# Antibody Fv variants against a Eubacteriales poly(A) polymerase

The target was poly(A) polymerase from Eubacteriales: MTLTSHTDFAAFLEAVQQCRGEVLFCTREGDKLNLKSTLSKYLFAALAGNEELLRKGKIVCQFPQDEEKLTHILSASM

The starting Fv, numbered sequentially along each chain, was: VH: QITLKESGPTLVKPTQTLTLTCSFSGFSLSTDDLGLGWIRQPPGKALEWLALIDADDVAFHTTSLKTRLTISKDTSKNQVVLTMTNMDPVDTATYYCARFDIDLARLTATFSIWGQGTTVTVSS VL: ELVLTQPPSVSAAPGQKVTISCSGSSSNIGSVSVSWYQQLPGTAPKLLIYDNNKRPSGIPDRFSGSKSGTSATLGITGLQTGDEADYYCGTLDASLFNTVFGGGTELTVL

Modelled complex:
Amino acid sequence: MTLTSHTDFAAFLEAVQQCRGEVLFCTREGDKLNLKSTLSKYLFAALAGNEELLRKGKIVCQFPQDEEKLTHILSASM
Amino acid sequence: QITLKESGPTLVKPTQTLTLTCSFSGFSLSTDDLGLGWIRQPPGKALEWLALIDADDVAFHTTSLKTRLTISKDTSKNQVVLTMTNMDPVDTATYYCARFDIDLARLTATFSIWGQGTTVTVSS
Amino acid sequence: ELVLTQPPSVSAAPGQKVTISCSGSSSNIGSVSVSWYQQLPGTAPKLLIYDNNKRPSGIPDRFSGSKSGTSATLGITGLQTGDEADYYCGTLDASLFNTVFGGGTELTVL
């Protein structure tokens, strides 16, 4: 799943914290940012102002239940 | 009172592996808003960030040295360890550890407290 | 190829004012807060300014910081000979996923 500059990032990161498993922001270049880490959340919040960087990656969940929860948040922000 | 102290060898031969330990007190790396990083400074040159580890054991490394660096923490000993492989004379520097403070609510991050540094010379 | 660019040196007389610039990009200074560090000769760096313009306890108000666009500025008024040091800006870079420092500025008080 992918994010846009219209995403409510505070609500999204709060939902990520409630997930059971890992939630990663993954790029095609192989970078992986664990969104449950405080520093990673900080870096991700800084990314939120840059649509180009947001499009270079996708959200990957360890568990399908977590993916459904986050998909709900992303849909609501459209 | 918050303290950080670097320890390790002061002389290393080329190709050897450097292991540096940062021992800290007065805070815990189990909180979500703290990390600990390593910064080096060659004689007469600028600061160079090397690596950072946060409370969740997520590590970050400077791109140019990523394959040579490992950073880990031992919370039972209040220590963070930096390992740097294949040392070269150009790696001669003072190595600092520093606490990294993160505040998500304010979107701030900074190296708030620095150790005194340890000088490592790489020479045959 | 520095990510953050600072002048290599600045100088002014005691009692005068000086500014030190730090130029970055939208992925760092334009997106995240800036810190400044003072390194007195022969000592470790110490935090001087954080969150663009805030002073830690013990830093006098003649030190100030500001940020505009992709640039940050450290201001020092009432210069004293004890202010002779190297000054570094630092921030996070969201495109590199790491921390970055400027090249440093040597302040001389003449």

All structures were predicted, and every binding outcome was inferred from them without measurement.

## Heavy-chain loops at target Thr38 to Tyr42

Heavy-chain D33P left predicted binding about the same and was not kept. Both aspartate and proline at this CDR-H1 position only grazed target Thr38, so the charge apparently contributed little.

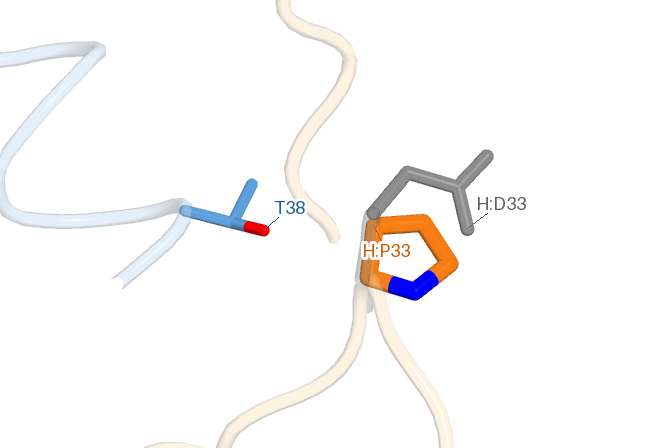
Heavy-chain D33P beside target Thr38, with the old side chain gray, the new one orange and target residues blue. Only one of the repeated predictions is pictured each time, with dashes for its possible hydrogen bonds; a bond that most other predictions lack is treated as absent in the text.

Heavy-chain I102D gave a poorer predicted binder. In CDR-H3, Ile102 had packed against target Thr38, Leu39 and Tyr42, whereas the variant could not be placed reliably. A charged carboxylate probably suited this largely nonpolar helical surface badly.

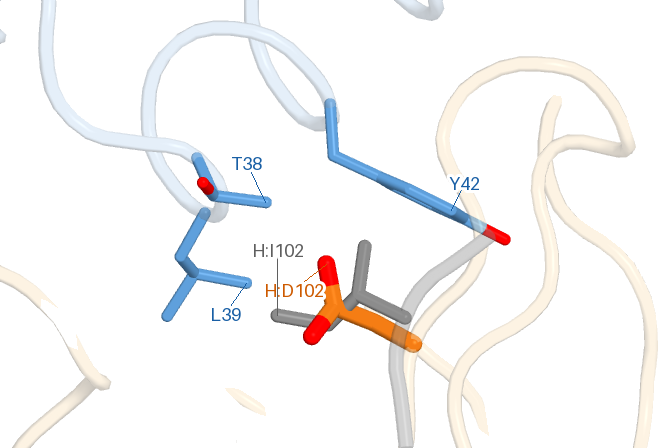
Heavy-chain I102D with target Thr38, Leu39 and Tyr42.

Heavy-chain L104F + T108L + light-chain F97D was less likely to bind, by the model. Heavy-chain Leu104 had rested on target Thr38, Lys41 and Tyr42, and Thr108 had skimmed that tyrosine, while light-chain Phe97 in CDR-L3 had met target Asp31 and Leu47. No dependable pose emerged. Placing an acid near target Asp31 may have caused repulsion, but that substitution was not isolated.

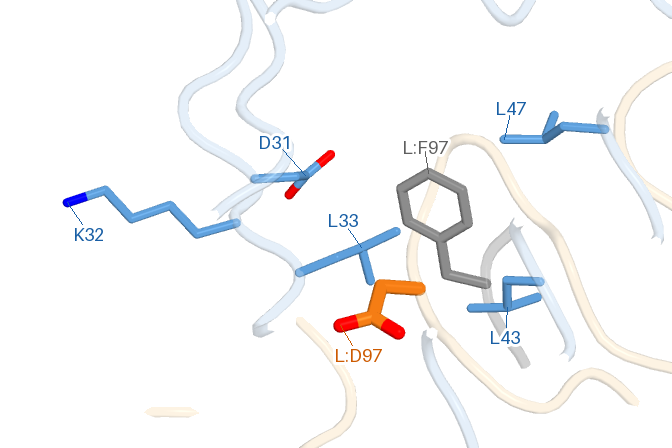
Light-chain F97D with target Asp31, Leu33, Leu43 and Leu47.

Heavy-chain T108D made no appreciable difference to predicted binding, and the starting Fv remained the working design. Like threonine, aspartate at this CDR-H3 position made only marginal contact with target Tyr42.

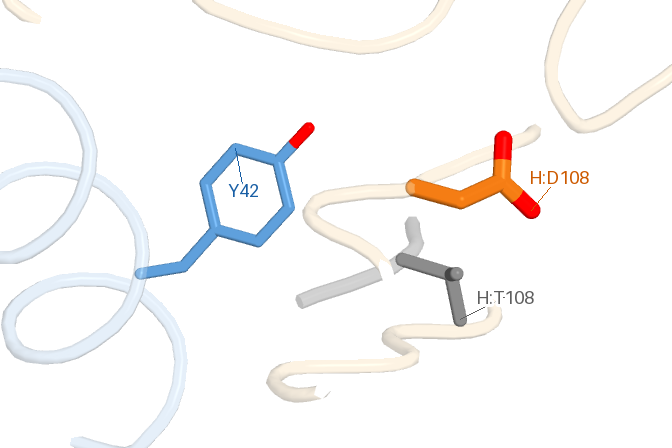
Heavy-chain T108D beside target Tyr42.

Heavy-chain T108Y produced a better predicted binder and became the working design. Despite its larger ring, the tyrosine only brushed target Tyr42, as threonine had, so the contacts did not explain the gain.

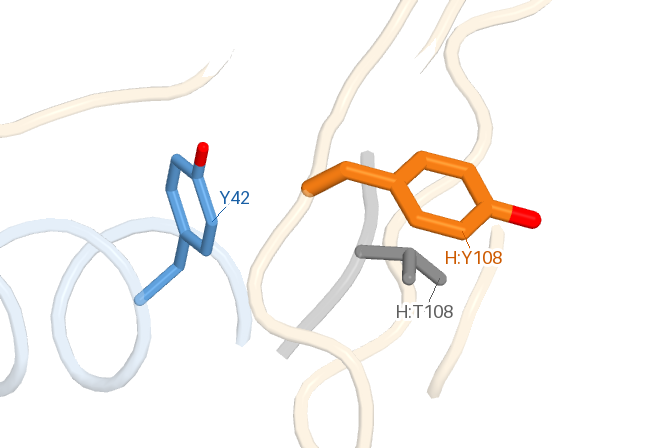
Heavy-chain T108Y beside target Tyr42.

## Both chains around target Tyr42 and Ala46

With heavy-chain Y108F + light-chain S33G + L92F, predicted binding stayed about level, and the variant was set aside. Light-chain Phe92 kept leucine's packing on target Tyr42 and Leu43 and added Ala46. Heavy-chain Phe108 still grazed target Tyr42, while light-chain Gly33 lost serine's faint contact with it. Elsewhere, packing gained on target Ala45 and Ala46 may have been offset by losses at Ser37 and Phe25.

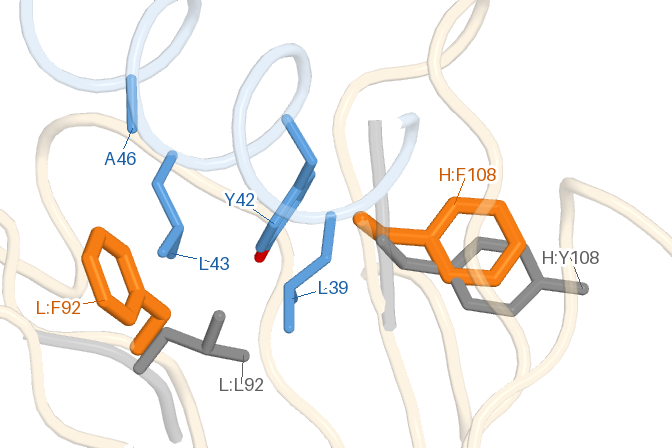
Light-chain L92F and heavy-chain Y108F with target Leu39, Tyr42, Leu43 and Ala46.

Heavy-chain Y108T + light-chain V32T was about as likely to bind as the working design, by the model, and was not adopted. In CDR-L1, valine's packing on target Tyr42 gave way to glancing contacts with Tyr42 and Ala46. Heavy-chain position 108 stayed peripheral, and its reversion carried no evident cost in this pairing.

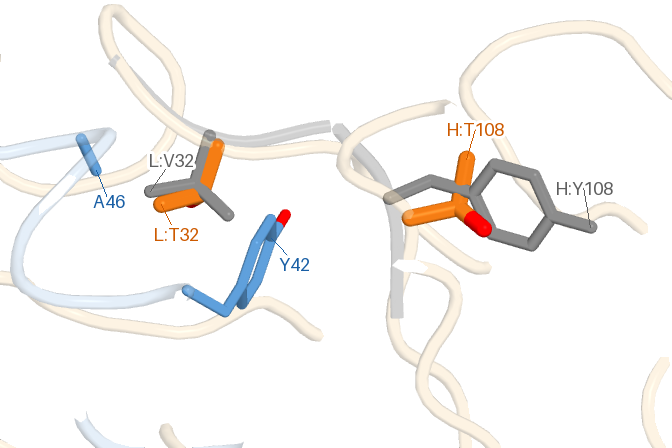
Light-chain V32T and heavy-chain Y108T with target Tyr42 and Ala46.

## CDR-H2 and its neighbors at target Leu33 to Leu39

Heavy-chain D56S + I102D + light-chain S26N yielded a far poorer predicted binder, with no reliable placement. Heavy-chain Asp56 had lain against target Ser37, and Ile102 against target Thr38, Leu39 and Tyr42; light-chain Ser26 had scarcely reached target Asn50. I102D had been unfavorable alone and probably contributed again.

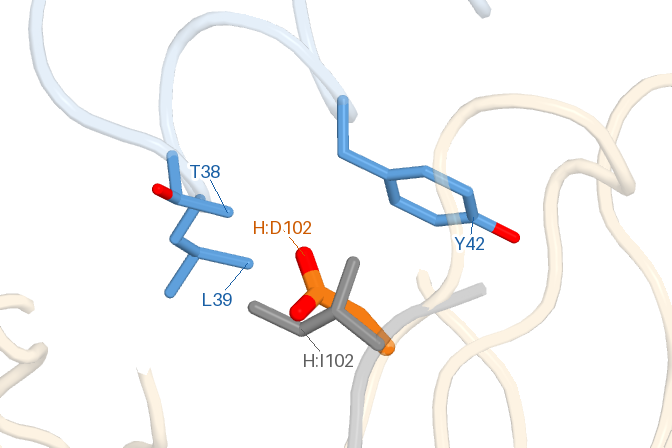
Heavy-chain I102D shown with target Thr38, Leu39 and Tyr42.

Heavy-chain D54I + I102L was far less likely to bind, by the model, and its pose was uncertain. Asp54 had hydrogen-bonded to target Ser37, which an isoleucine side chain cannot do. Leucine kept position 102 hydrophobic, but its different branching may have fitted target Thr38, Leu39 and Tyr42 less well. The two effects could not be separated.

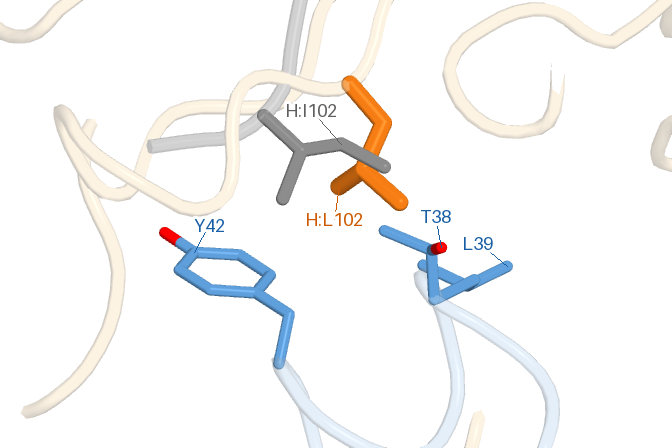
Heavy-chain I102L with target Thr38, Leu39 and Tyr42.

Combining heavy-chain F60L + F100W + light-chain S33W gave a poorer predicted binder. Heavy-chain Phe60 had covered target Leu33 and Leu39, heavy-chain Phe100 had also met Leu39, and light-chain Ser33 had grazed target Tyr42. The variant lacked a trustworthy pose. Removing one ring while introducing bulky tryptophans may have spoiled the fit.

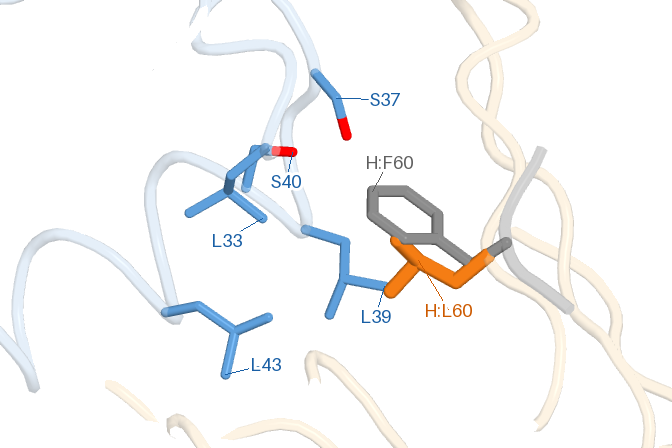
Heavy-chain F60L, laid onto the earlier design's pose, with target Leu33, Leu39 and Leu43.

Heavy-chain V58M + light-chain L92M was more likely to bind, by the model, and both substitutions joined the working design. Heavy-chain Met58 kept valine's contacts with target Asn34 and Ser37 and extended to Leu33 on the strand. Light-chain Met92 added target Leu39 to leucine's contacts with Tyr42 and Leu43. The long, flexible methionines plausibly reached nonpolar surface that the branched residues had missed. In the heavy chain, Asp54 gained a hydrogen bond to the target Leu39 backbone and the Ala109 backbone gained one to target Tyr42, while Leu107 stopped packing on that tyrosine.

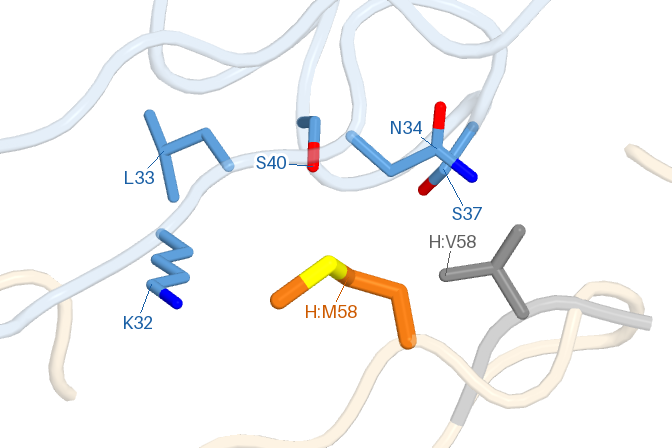
Heavy-chain V58M with target Leu33, Asn34 and Ser37.

## Light-chain loops at target Tyr42 to Leu47

Heavy-chain D33G + light-chain V32T + A94V made a better predicted binder and was carried forward. In CDR-L3, Ala94 had only skimmed target Ala46, Leu47 and Leu53, whereas valine packed against Ala46 and Leu47. Light-chain Thr32 maintained packing on target Tyr42, and heavy-chain Gly33 remained marginal to target Thr38. Hydrogen bonding to target Tyr42 shifted from the heavy-chain Ala109 backbone to that of light-chain Ser33, and heavy-chain Asp56 gained a bond to the target Thr38 backbone. Valine's added nonpolar bulk was a plausible contributor, though it was not tested alone.

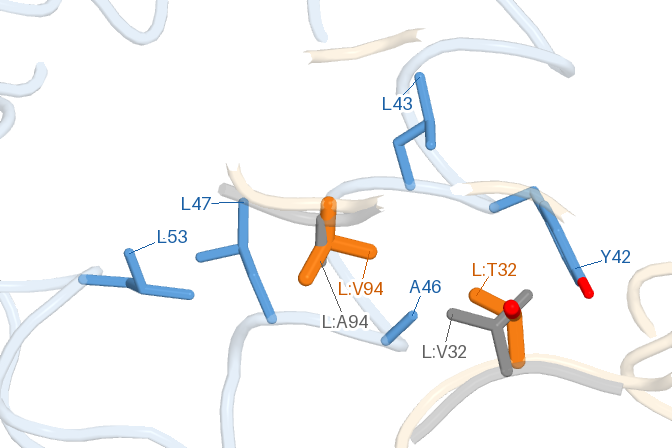
Light-chain A94V and V32T with target Tyr42, Ala46, Leu47 and Leu53.

Light-chain N53S + M92L + F97L left the Fv less likely to bind, by the model. Phe97 had spanned target Thr27, Asp31, Leu33 and Leu47, but leucine retained only Asp31 and Leu33. Light-chain Leu92 lost methionine's contact with target Leu39, while position 53 in CDR-L2 made no consistent contact in either form. Reduced CDR-L3 packing was the likely cause.

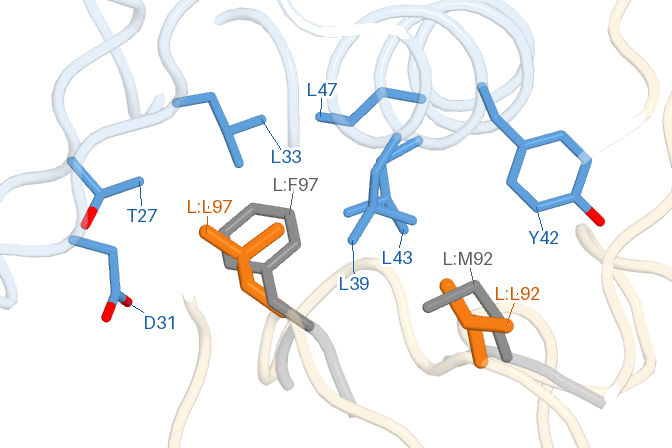
Light-chain F97L and M92L with target Thr27, Asp31, Leu33, Leu39 and Leu47.

Heavy-chain Y108V + light-chain S33A + F97L was also a poorer predicted binder. Light-chain Leu97 again fell short of target Thr27 and Leu47, and light-chain Ala33 lost serine's side-chain and backbone hydrogen bonds to target Tyr42. Heavy-chain Val108 stayed at the fringe of that tyrosine. Either light-chain loss could have mattered.

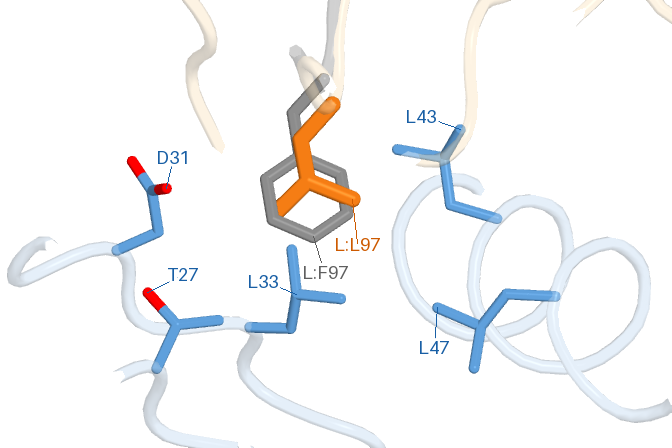
Light-chain F97L with target Thr27, Asp31, Leu33 and Leu47.

## CDR-H3 and CDR-H2

Heavy-chain T110S left predicted binding essentially unchanged and was not retained. Neither residue at this CDR-H3 position contacted the target consistently, which probably made the methyl group dispensable.

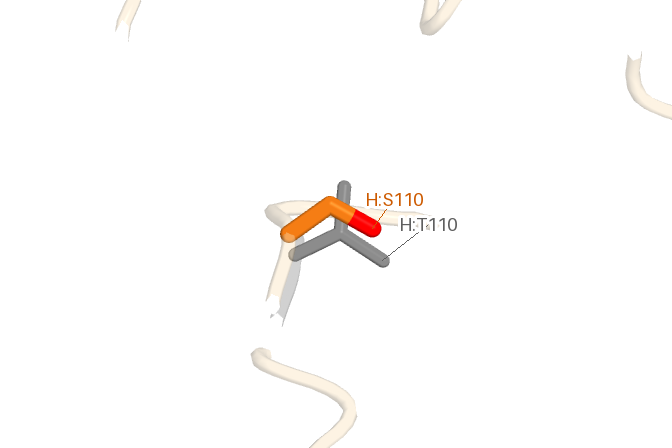
Heavy-chain T110S, with no target residue near enough to draw.

Heavy-chain L52Y + D56H + L104Q gave a far poorer predicted binder. Tyr52 still packed on target Leu39 and His56 on target Ser37, but aspartate's hydrogen bond to the target Thr38 backbone disappeared. Gln104 kept target Lys41 while losing Thr38 and Tyr42. Heavy-chain Asp54 also lost its hold on target Leu39, as did light-chain Phe97 on target Leu47. Polar anchoring and nonpolar packing appeared to have suffered together.

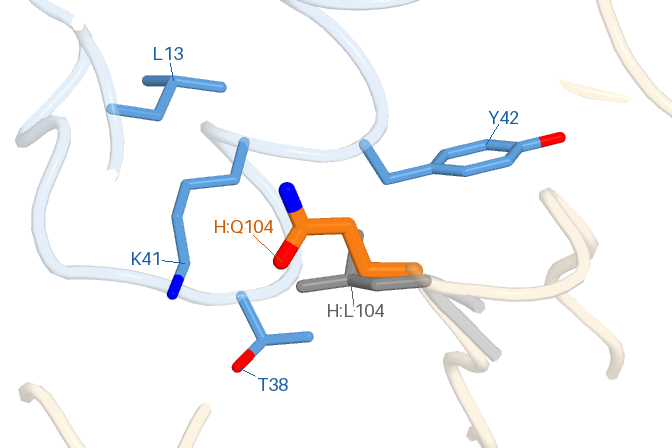
Heavy-chain L104Q with target Thr38, Lys41 and Tyr42.

Heavy-chain L52D + D56S + L104G was far less likely to bind, by the model, and the working design stood. Asp52 hardly reached target Leu39, where leucine had packed. Ser56 stayed against target Ser37 without bonding to the Thr38 backbone, and Gly104 kept none of leucine's contacts. The smaller residues probably left the start of the target helix poorly covered.

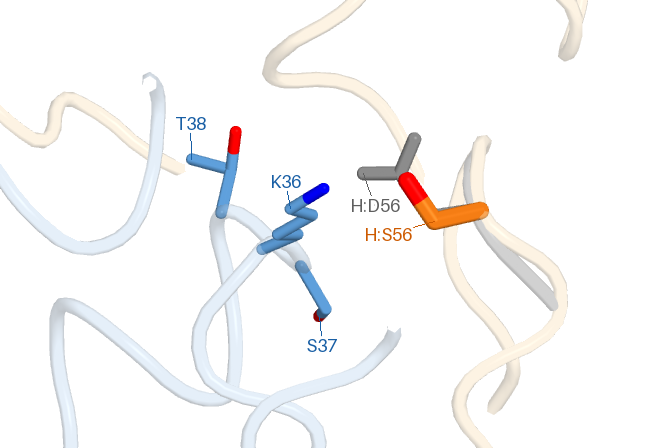
Heavy-chain D56S with target Lys36, Ser37 and Thr38.

## The whole interface

The best design overall was: VH: QITLKESGPTLVKPTQTLTLTCSFSGFSLSTDGLGLGWIRQPPGKALEWLALIDADDMAFHTTSLKTRLTISKDTSKNQVVLTMTNMDPVDTATYYCARFDIDLARLYATFSIWGQGTTVTVSS VL: ELVLTQPPSVSAAPGQKVTISCSGSSSNIGSTSVSWYQQLPGTAPKLLIYDNNKRPSGIPDRFSGSKSGTSATLGITGLQTGDEADYYCGTMDVSLFNTVFGGGTELTVL

It carried heavy-chain D33G + V58M + T108Y and light-chain V32T + L92M + A94V. It was a far better predicted binder than the starting Fv, although its interface was modelled with only moderate confidence.

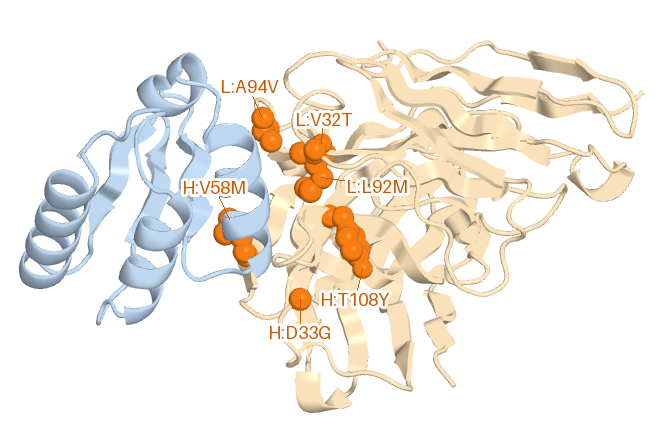
The final complex, with the target pale blue, the binder pale orange and side chains that differ from the start as orange spheres.

The predictions favored hydrophobic coverage of the target helix from Thr38 to Leu47 and of neighboring Leu33. The heavy chain supplied this through Leu52, Met58, Phe60, Ile102 and Leu104, and the light chain through flexible Met92, compact Val94 and aromatic Phe97. They also favored small hydrogen-bonding side chains: heavy-chain Asp54 and Asp56 at target Ser37 and the Thr38 and Leu39 backbone, and light-chain Ser33 at target Tyr42. Most of these preferences were inferred from combined substitutions. Heavy-chain positions 33, 108 and 110 were more tolerant, with an unexplained benefit from tyrosine at 108.

The clearest substitution to avoid, by the model, was aspartate at heavy-chain 102. The predictions also disfavored every combination that replaced heavy-chain Asp54, Asp56 or Leu104, or removed the ring of light-chain Phe97.